# Editing a nanobody against a DUF2845 protein

The target is a DUF2845 domain-containing protein from Aeromonadaceae.

Target sequence: MFHRIFILLFWLWAWSAQADSMRCNNHLIIDGDPIALLVLHCGEPLVREPAYRYLRNRYGHWHQYPDGERWTYHFGRYQFMQIVTIRDGVITRIENGPRG

Starting nanobody, numbered sequentially along the chain: EVQLVESGGGVVQPGRSLRLSCAASGFTFSNYSMHWVRQAPGKGLEWIGNIFKDGSTLYNPSLKSLVTISRDDSTNTLYLQMNSLRAEDTAIYYCARSGRGGGYSQNNTDGFDSWGKGTLVTVSS

Predicted structure:
């Protein structure tokens, strides 16, 4: 019983520690990097839109709150777009978007 | 030909304010996002912030309370207002144009495609 619980907690931590990344002009950009590095190496995004955070209100209902920005980069035809979430001047997520 | 000419640098006392200008020519200024970047002696480039075509701004968090970027599309001029200057703000300040005005590109579009020669700001008592 303790062994199974310990394994489950380890898996949860492993999931939270996974780093997203993308490459711009031979520079690696990862979660936690400041927006300054993103702009300096990757330049201006193709699309810039608000990001939202979903939180429960005091009545237990999910509610959408604006929190940061989502920046979409497109580095070449037939490549996946990269969607970068920025909160408080820091990259919090990098994910693949559609192929362009 | 694209030209970016910074001005307004010089020697200023700590705690004072300074406004830098960047005169742009040779392109349709209103179609481009514009950036300010600085380089302190012996250090790498530091992005200060930008102003998008729609006038919205984004700043390096470490400088956010100290700087304001604005643009005047009627005079093709980019501005940097700096307040409460400190010795560590001593640097060459550059204005830069984004490599693309937005939209899809067959080749990767990144970084800045045009830079000014810079203007030196020295913060000294």
């Amino acid at each position: 019983m303790f062994h199974r619980i310990f394994i489950l907690l380890f898996w949860l931590w492993a999931w939270s520690a996974q780093a997203d990344s993308m490459r711009c002009n031979n520079h690696l950009i990862i979660d936690g990097d400041p927006i300054a590095l993103l702009v300096l190496h990757c330049g201006e995004p193709l699309v810039r839109e608000p990001a939202y955070r979903y939180l429960r209100n005091r009545y237990g209902h999910w509610h959408q709150y604006p929190d940061g920005e989502r920046w979409t980069y497109h580095f070449g035809r037939y490549q996946f777009m990269q969607i970068v979430t920025i909160r408080d001047g820091v990259i919090t997520r990098i994910e693949n978007g559609p192929r362009g | 030909e694209v030209q970016l000419v910074e001005s307004g640098g010089g020697v200023v006392q700590p705690g004072r304010s300074l406004r830098l200008s960047c005169a742009a020519s040779g392109f349709t200024f209103s179609n481009y996002s514009m950036h300010w970047v600085r380089q302190a002696p012996g250090k790498g480039l530091e992005w200060i912030g930008n102003i998008f075509k729609d006038g919205s701004t984004l700043y390096n968090p470490s400088l956010k309370s100290l700087v304001t970027i604005s643009r005047d599309d009627s005079t093709n001029t980019l501005y940097l207002q700096m307040n409460s200057l400190r010795a560590e703000d001593t640097a060459i300040y550059y204005c830069a144009r984004s490599g693309r005005g937005g939209g899809y590109s067959q080749n990767n579009t990144d970084g800045f495609d045009s830079w000014g020669k810079g203007t030196l700001v020295t913060v000294s008592s």

All the structures and effects described here are computed predictions, and none comes from an experiment.

Design 1. The first edit is Phe52Trp, in the nanobody's CDR2, where the phenylalanine rests against target residues Glu44 and Arg48. The swap is predicted to boost binding. Tryptophan keeps both partners, and its broader ring probably covers their long side chains better. The pose also shifts: in CDR3, Gly103 gains a backbone hydrogen bond to target Cys42, Asp110 bonds to target Asn25 and His27, and Tyr104 leaves target His74. This design becomes the parent, the base for further edits.

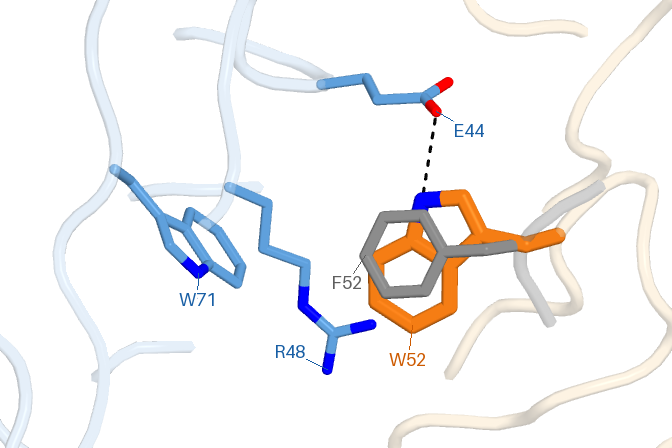
Phe52Trp beside target Glu44, Arg48 and Trp71, with the old side chain in gray, the new one in orange and target residues in blue. In every panel, a dashed line is a polar contact in that particular model; only those that persist from model to model count as bonds in the text.

Design 2. Asn108Arg, Asp110Gln and Gly111Phe change CDR3 together. In the parent, Asn108 hydrogen-bonds to target Asn26, Asp110 to target Asn25, His27 and His41, and the Gly111 backbone to that of target Leu40. The design ranks about the same, so the parent stays. Phe111 lies against target His41, Cys42 and Gly43, but Arg108 only grazes target Phe75, Gln110 has no stable partner, and the nanobody's Gly103 loses its backbone bond. The added packing may roughly offset the lost hydrogen bonds.

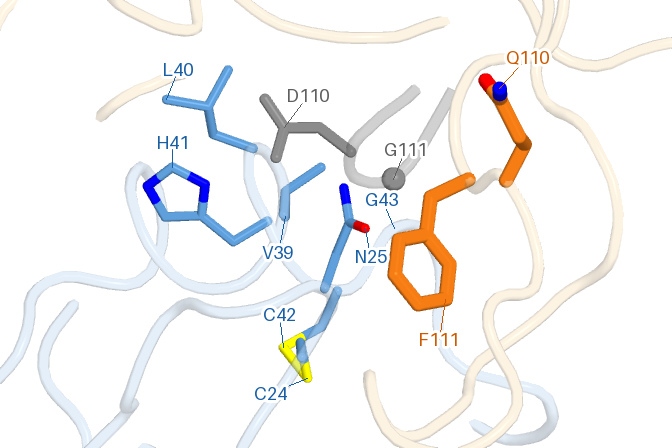
Gly111Phe and Asp110Gln near target Asn25 and the stretch from Val39 to Gly43.

Design 3. Trp52Asp puts a short, acidic side chain in place of the ring that covers target Glu44 and Arg48. Predicted affinity decreases, and the edit is dropped. Aspartate could in principle pair with the arginine, but it sits near the glutamate's negative charge. Repulsion and lost packing are the likely costs, and the bond from Gly103 to target Cys42 disappears too.

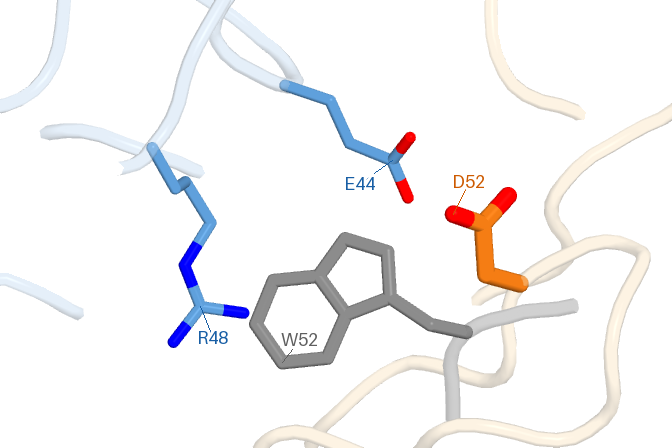
Trp52Asp with target Glu44 and Arg48.

Design 4. The edits are Gly101Ser, Gly111Arg and Phe112Asp, all in CDR3. Gly101 brushes target Glu44, Leu46 and His74, Gly111 bonds to the backbone of target Leu40, and Phe112 leans on Val39 and Leu40 in a target helix. This design comes out far behind in the prediction and is set aside. No reliable pose emerges, so there are no new contacts to read. Putting a charge against two hydrophobic side chains is a plausible cause, though the three edits cannot be separated.

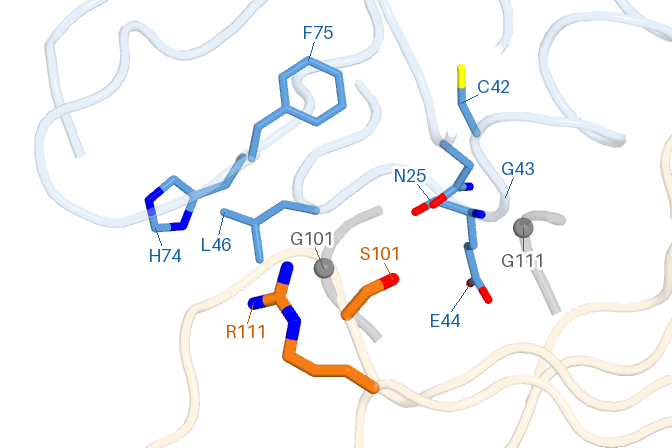
Gly111Arg and Gly101Ser laid onto the parent's pose, with target residues including Cys42, Gly43, Glu44 and His74.

Design 5. Phe29Val in CDR1 joins Arg100His and Gly111Pro in CDR3. Neither Phe29 nor Arg100 has a lasting contact with the target, while Gly111 makes its backbone bond to target Leu40. The combination ranks better and becomes the parent. Pro111 sits against target Gly43, His100 just reaches target Glu44, and Val29 stays out of the interface. The nanobody's Trp52, Pro61 and Tyr104 pick up target Trp71, Gly89 and His74, respectively, while its Ser33, Gly103 and Asp110 each lose a hydrogen bond. Proline may stiffen the loop in a useful shape, but the gain belongs to the three edits as a set.

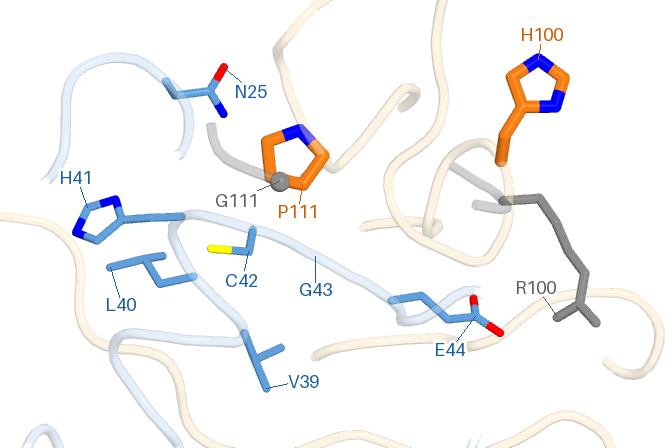
Gly111Pro and Arg100His alongside target Asn25 and residues Val39 to Glu44.

Design 6. His35Ala in CDR1 comes with Ser98Asn and Gly101Ala in CDR3. His35 lightly touches target Val39, Ser98 hydrogen-bonds to target Glu44, and Gly101 has no consistent contact. Predicted affinity is essentially unchanged, and the parent is kept. Asn98 and Ala101 both press against target Glu44. The nanobody's Ser33 regains its bond to that glutamate and its Asp54 forms a salt bridge with target Arg48, but framework residues Asn60 and Pro61 let go of target Ala36 and Gly89. The gains and losses appear to cancel.

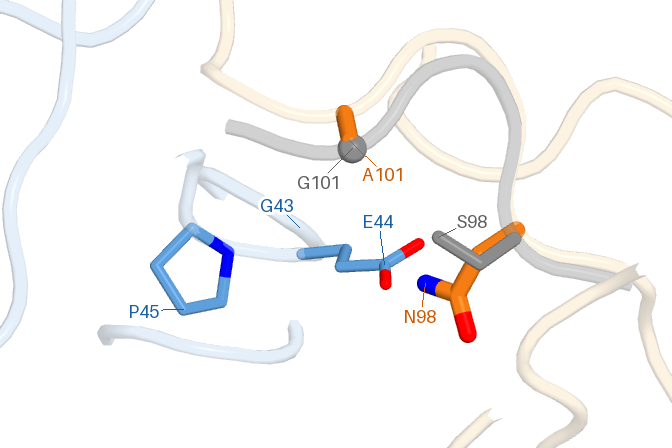
Ser98Asn and Gly101Ala next to target Gly43, Glu44 and Pro45.

Design 7. Ser33Ala removes the hydroxyl from a CDR1 residue that only skims target Glu44. The result is level with the parent, and the edit is not carried forward. Alanine skims the same glutamate, while the nanobody's Ser98 loses its hydrogen bond to it. The hydroxyl at position 33 seems to contribute little in this parent.

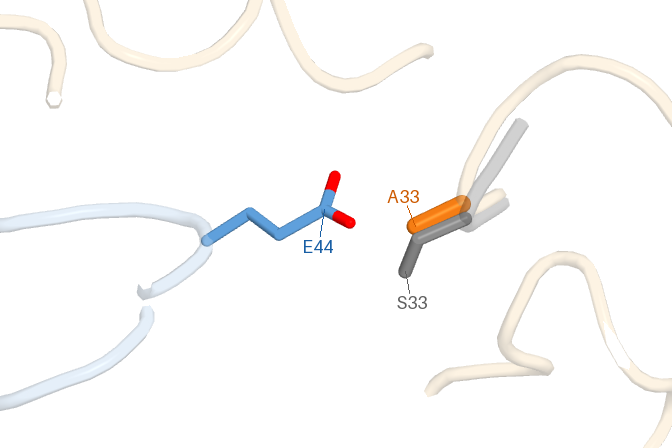
Ser33Ala beside target Glu44.

Design 8. Gly102Ser adds a small polar side chain at a CDR3 position with no regular target partner. It ranks about the same, and the parent stands. Serine finds no partner either, which probably explains the indifference, although the nanobody's Pro111 now also reaches target Cys42.

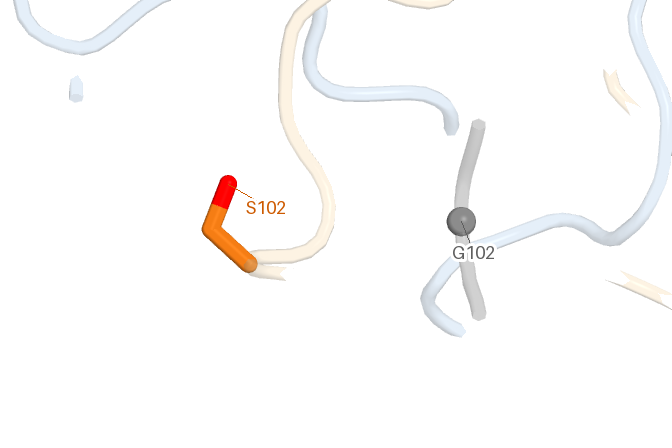
Gly102Ser, with the parent laid onto the new pose and no target residue near enough to draw.

Design 9. Trp52Asp is now made in the current parent, whose tryptophan spans target Glu44, Pro45, Arg48 and Trp71. The edit is predicted to diminish binding and is discarded. Once more the aspartate lies close to the like charge of target Glu44. The nanobody's Ser33 and His35 form hydrogen bonds to that glutamate as Ser98 loses its own, but this apparently cannot make up for the missing ring.

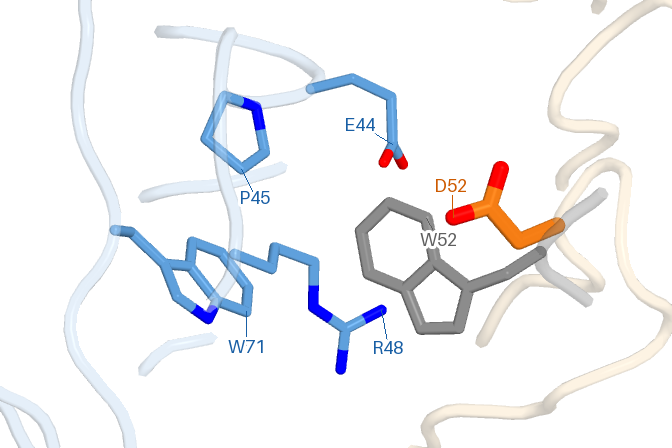
Trp52Asp among target Glu44, Pro45, Arg48 and Trp71.

Design 10. Trp52Ala trims the ring that lies on those same target residues down to a methyl group. The design ranks lower, so tryptophan stays. Ala52 makes no lasting contact, and the nanobody's Ser33, His35 and Asn50 bond to target Glu44 in place of Ser98. Since alanine is uncharged, this suggests that losing the ring's packing is costly even without repulsion.

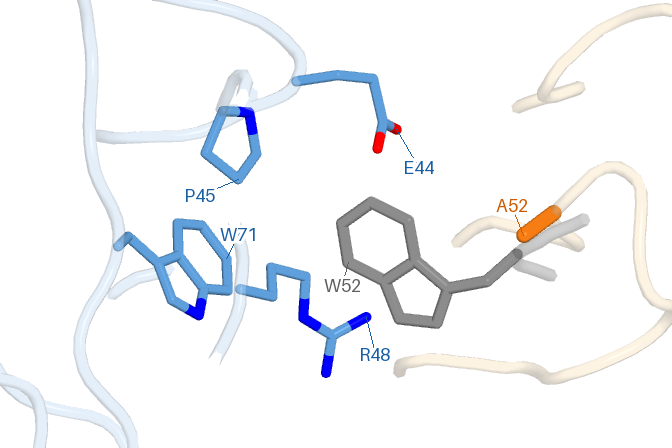
Trp52Ala with target Glu44, Pro45, Arg48 and Trp71.

Design 11. Trp52Tyr is combined with Gly103Ile and Phe112Ile in CDR3. Trp52 covers the patch around target Pro45 and Arg48, Gly103 has no stable contact, and Phe112 rests on target Leu40. Predicted affinity decreases sharply, and none of the edits is kept. The nanobody has no dependable pose, so contacts cannot explain the drop. A smaller ring at 52 or branched side chains that restrict CDR3 could each contribute. Design 4, which also lacks a clear pose, replaces Phe112 as well, hinting that this residue matters.

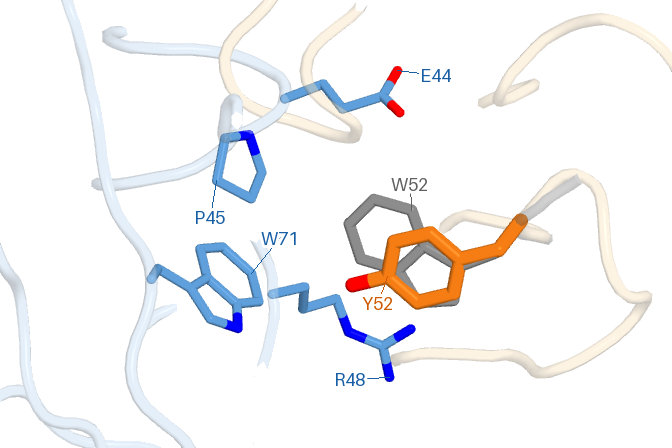
Trp52Tyr laid onto the parent's pose, with target Glu44, Pro45, Arg48 and Trp71.

Design 12. Trp52Phe and Pro111Gly restore two starting residues, and Thr109Phe adds a ring to CDR3. In the parent, Trp52 covers its usual patch, Pro111 meets target Gly43, and the Thr109 backbone bonds to target Asn25. The design ranks far worse and is dropped. Phe52 holds target Glu44, Arg48 and Trp71 but misses Pro45, while Phe109 and Gly111 merely graze target Asn25 and Leu40. The nanobody's Ser56 gains a bond to target Arg48, but its Asn60 and Ser98 lose contacts. Undoing earlier edits probably hurts, though Thr109Phe may share the blame.

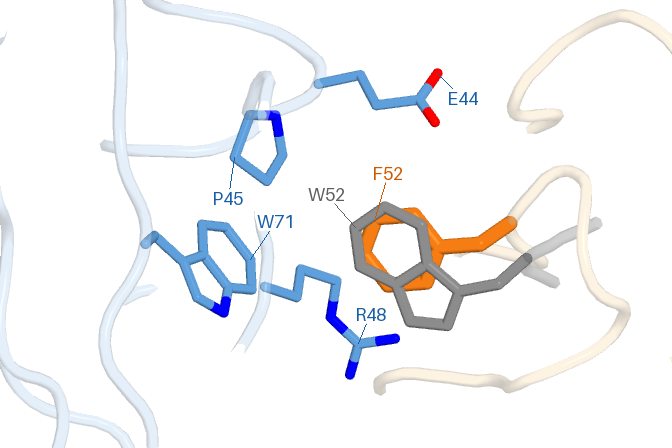
Trp52Phe against target Glu44, Pro45, Arg48 and Trp71.

Design 13. Pro111Tyr, on its own, replaces the compact CDR3 residue that sits against target Gly43. It comes out far behind in the prediction, and proline stays. Tyrosine still touches target Gly43, and it adds both packing on Glu44 and a hydrogen bond to that residue's backbone, so the contacts do not explain the loss. One possibility is that this parent relies on proline's restricted backbone to hold the loop in shape.

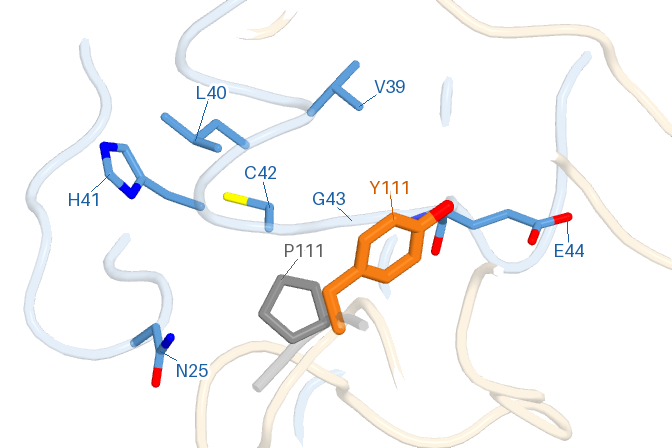
Pro111Tyr near target Asn25 and the segment from Val39 to Glu44.

Design 14. Ser33Gly removes the CDR1 side chain that lightly touches target Glu44. Predicted affinity increases, making this the new parent. Gly33 itself still has only a glancing contact, but nearby His35 of the nanobody now packs against the glutamate and hydrogen-bonds to it, and Pro111 extends to target Cys42. Alanine at position 33 makes no difference, so the benefit may come from the extra room or backbone freedom of having no side chain at all.

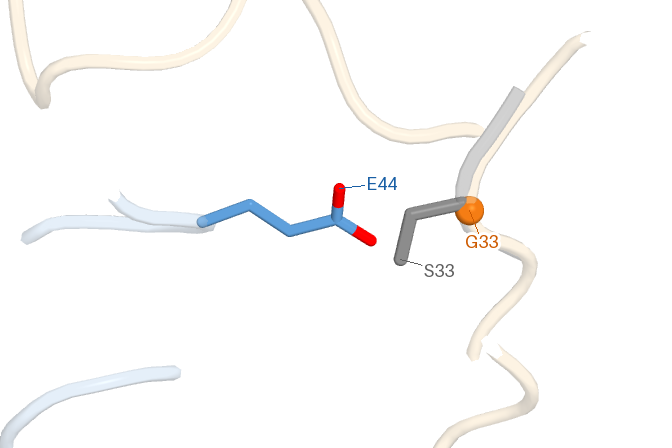
Ser33Gly beside target Glu44.

Design 15. Gly33Asn, Trp52Lys and Gly101Leu alter one position in each CDR. Gly33 skims target Glu44, Trp52 lies across target Glu44, Pro45, Arg48 and Trp71, and Gly101 brushes target Glu44, Pro45 and Leu46. The set is predicted to diminish binding greatly and is not kept. Asn33 and Leu101 both pack against the glutamate, which gains hydrogen bonds from the nanobody's Asn33, Asn50 and Gly103 but loses its packing with Ser98. Lys52 ends up near the positive charge of target Arg48. That repulsion and the lost ring are likely contributors, perhaps along with crowding where the glycines were.

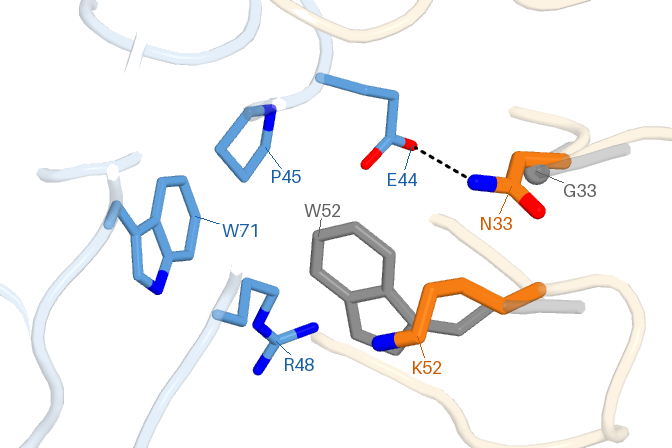
Trp52Lys and Gly33Asn with target Glu44, Pro45, Arg48 and Trp71.

Design 16. Trp52Arg accompanies Gly101Leu and Gly102Ile. Trp52 and Gly101 start with the contacts just described, and in this parent the Gly102 backbone hydrogen-bonds to the backbones of target Glu44 and His74. The design ranks far lower, leaving the parent in place. Arg52 lies against target Arg48, bringing like charges together. Leu101 finds no steady partner, and Ile102 gives up the backbone bonds for a faint touch on target Leu46. The nanobody's Asn50 again bonds to target Glu44 as Ser98 loses its packing there. Charge repulsion and a bulkier CDR3 may both be responsible.

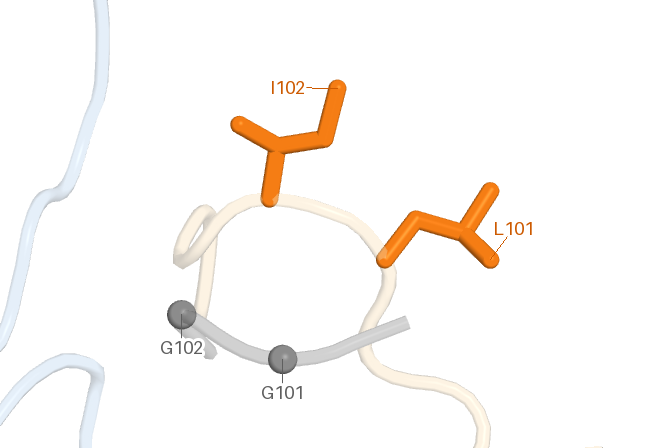
Gly102Ile and Gly101Leu, with the parent laid onto the new pose and no target residue close enough to show.

The best design overall is design 14, which carries Phe29Val, Ser33Gly, Phe52Trp, Arg100His and Gly111Pro. It ranks far better than the starting nanobody, and its interface is predicted with confidence.

Final sequence: EVQLVESGGGVVQPGRSLRLSCAASGFTVSNYGMHWVRQAPGKGLEWIGNIWKDGSTLYNPSLKSLVTISRDDSTNTLYLQMNSLRAEDTAIYYCARSGHGGGYSQNNTDPFDSWGKGTLVTVSS

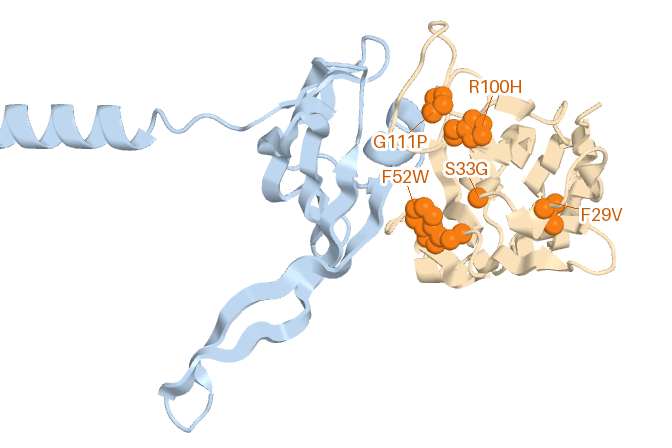
The whole final complex, with the target in pale blue, the nanobody in pale orange and the side chains that differ from the start as orange spheres.

Against this target, the predictions favor a broad, uncharged aromatic ring at nanobody position 52, with tryptophan the best of those tried. It covers target Glu44, Pro45, Arg48 and Trp71. Because that patch holds both charges, acidic and basic replacements each find a neighbor that can repel them, and alanine is too small to cover it.

Around target Cys42 to Glu44, the favored nanobody residues are mostly compact: proline at 111, and glycine at 33 with His35 bonding to the glutamate and Ser98 packing on it. Gly102 and Thr109 attach CDR3 through backbone hydrogen bonds, and Tyr104 rests on target His74 and Gly76. The hydrophobic helix face made by target Ile35, Ala36, Val39 and Leu40 is met by the nanobody's largely nonpolar Leu45, Trp47, Leu58, Asn60, Pro61 and Phe112, although none of these is edited alone.

The predictions argue against a charged or tiny residue at 52 and against trading Pro111 for tyrosine. More tentatively, since those edits come in groups, they argue against replacing Phe112 or putting bulky side chains at nanobody positions 101 to 103. Extra hydrogen bonds to target Glu44 do not rescue any design that gives up the tryptophan or the proline.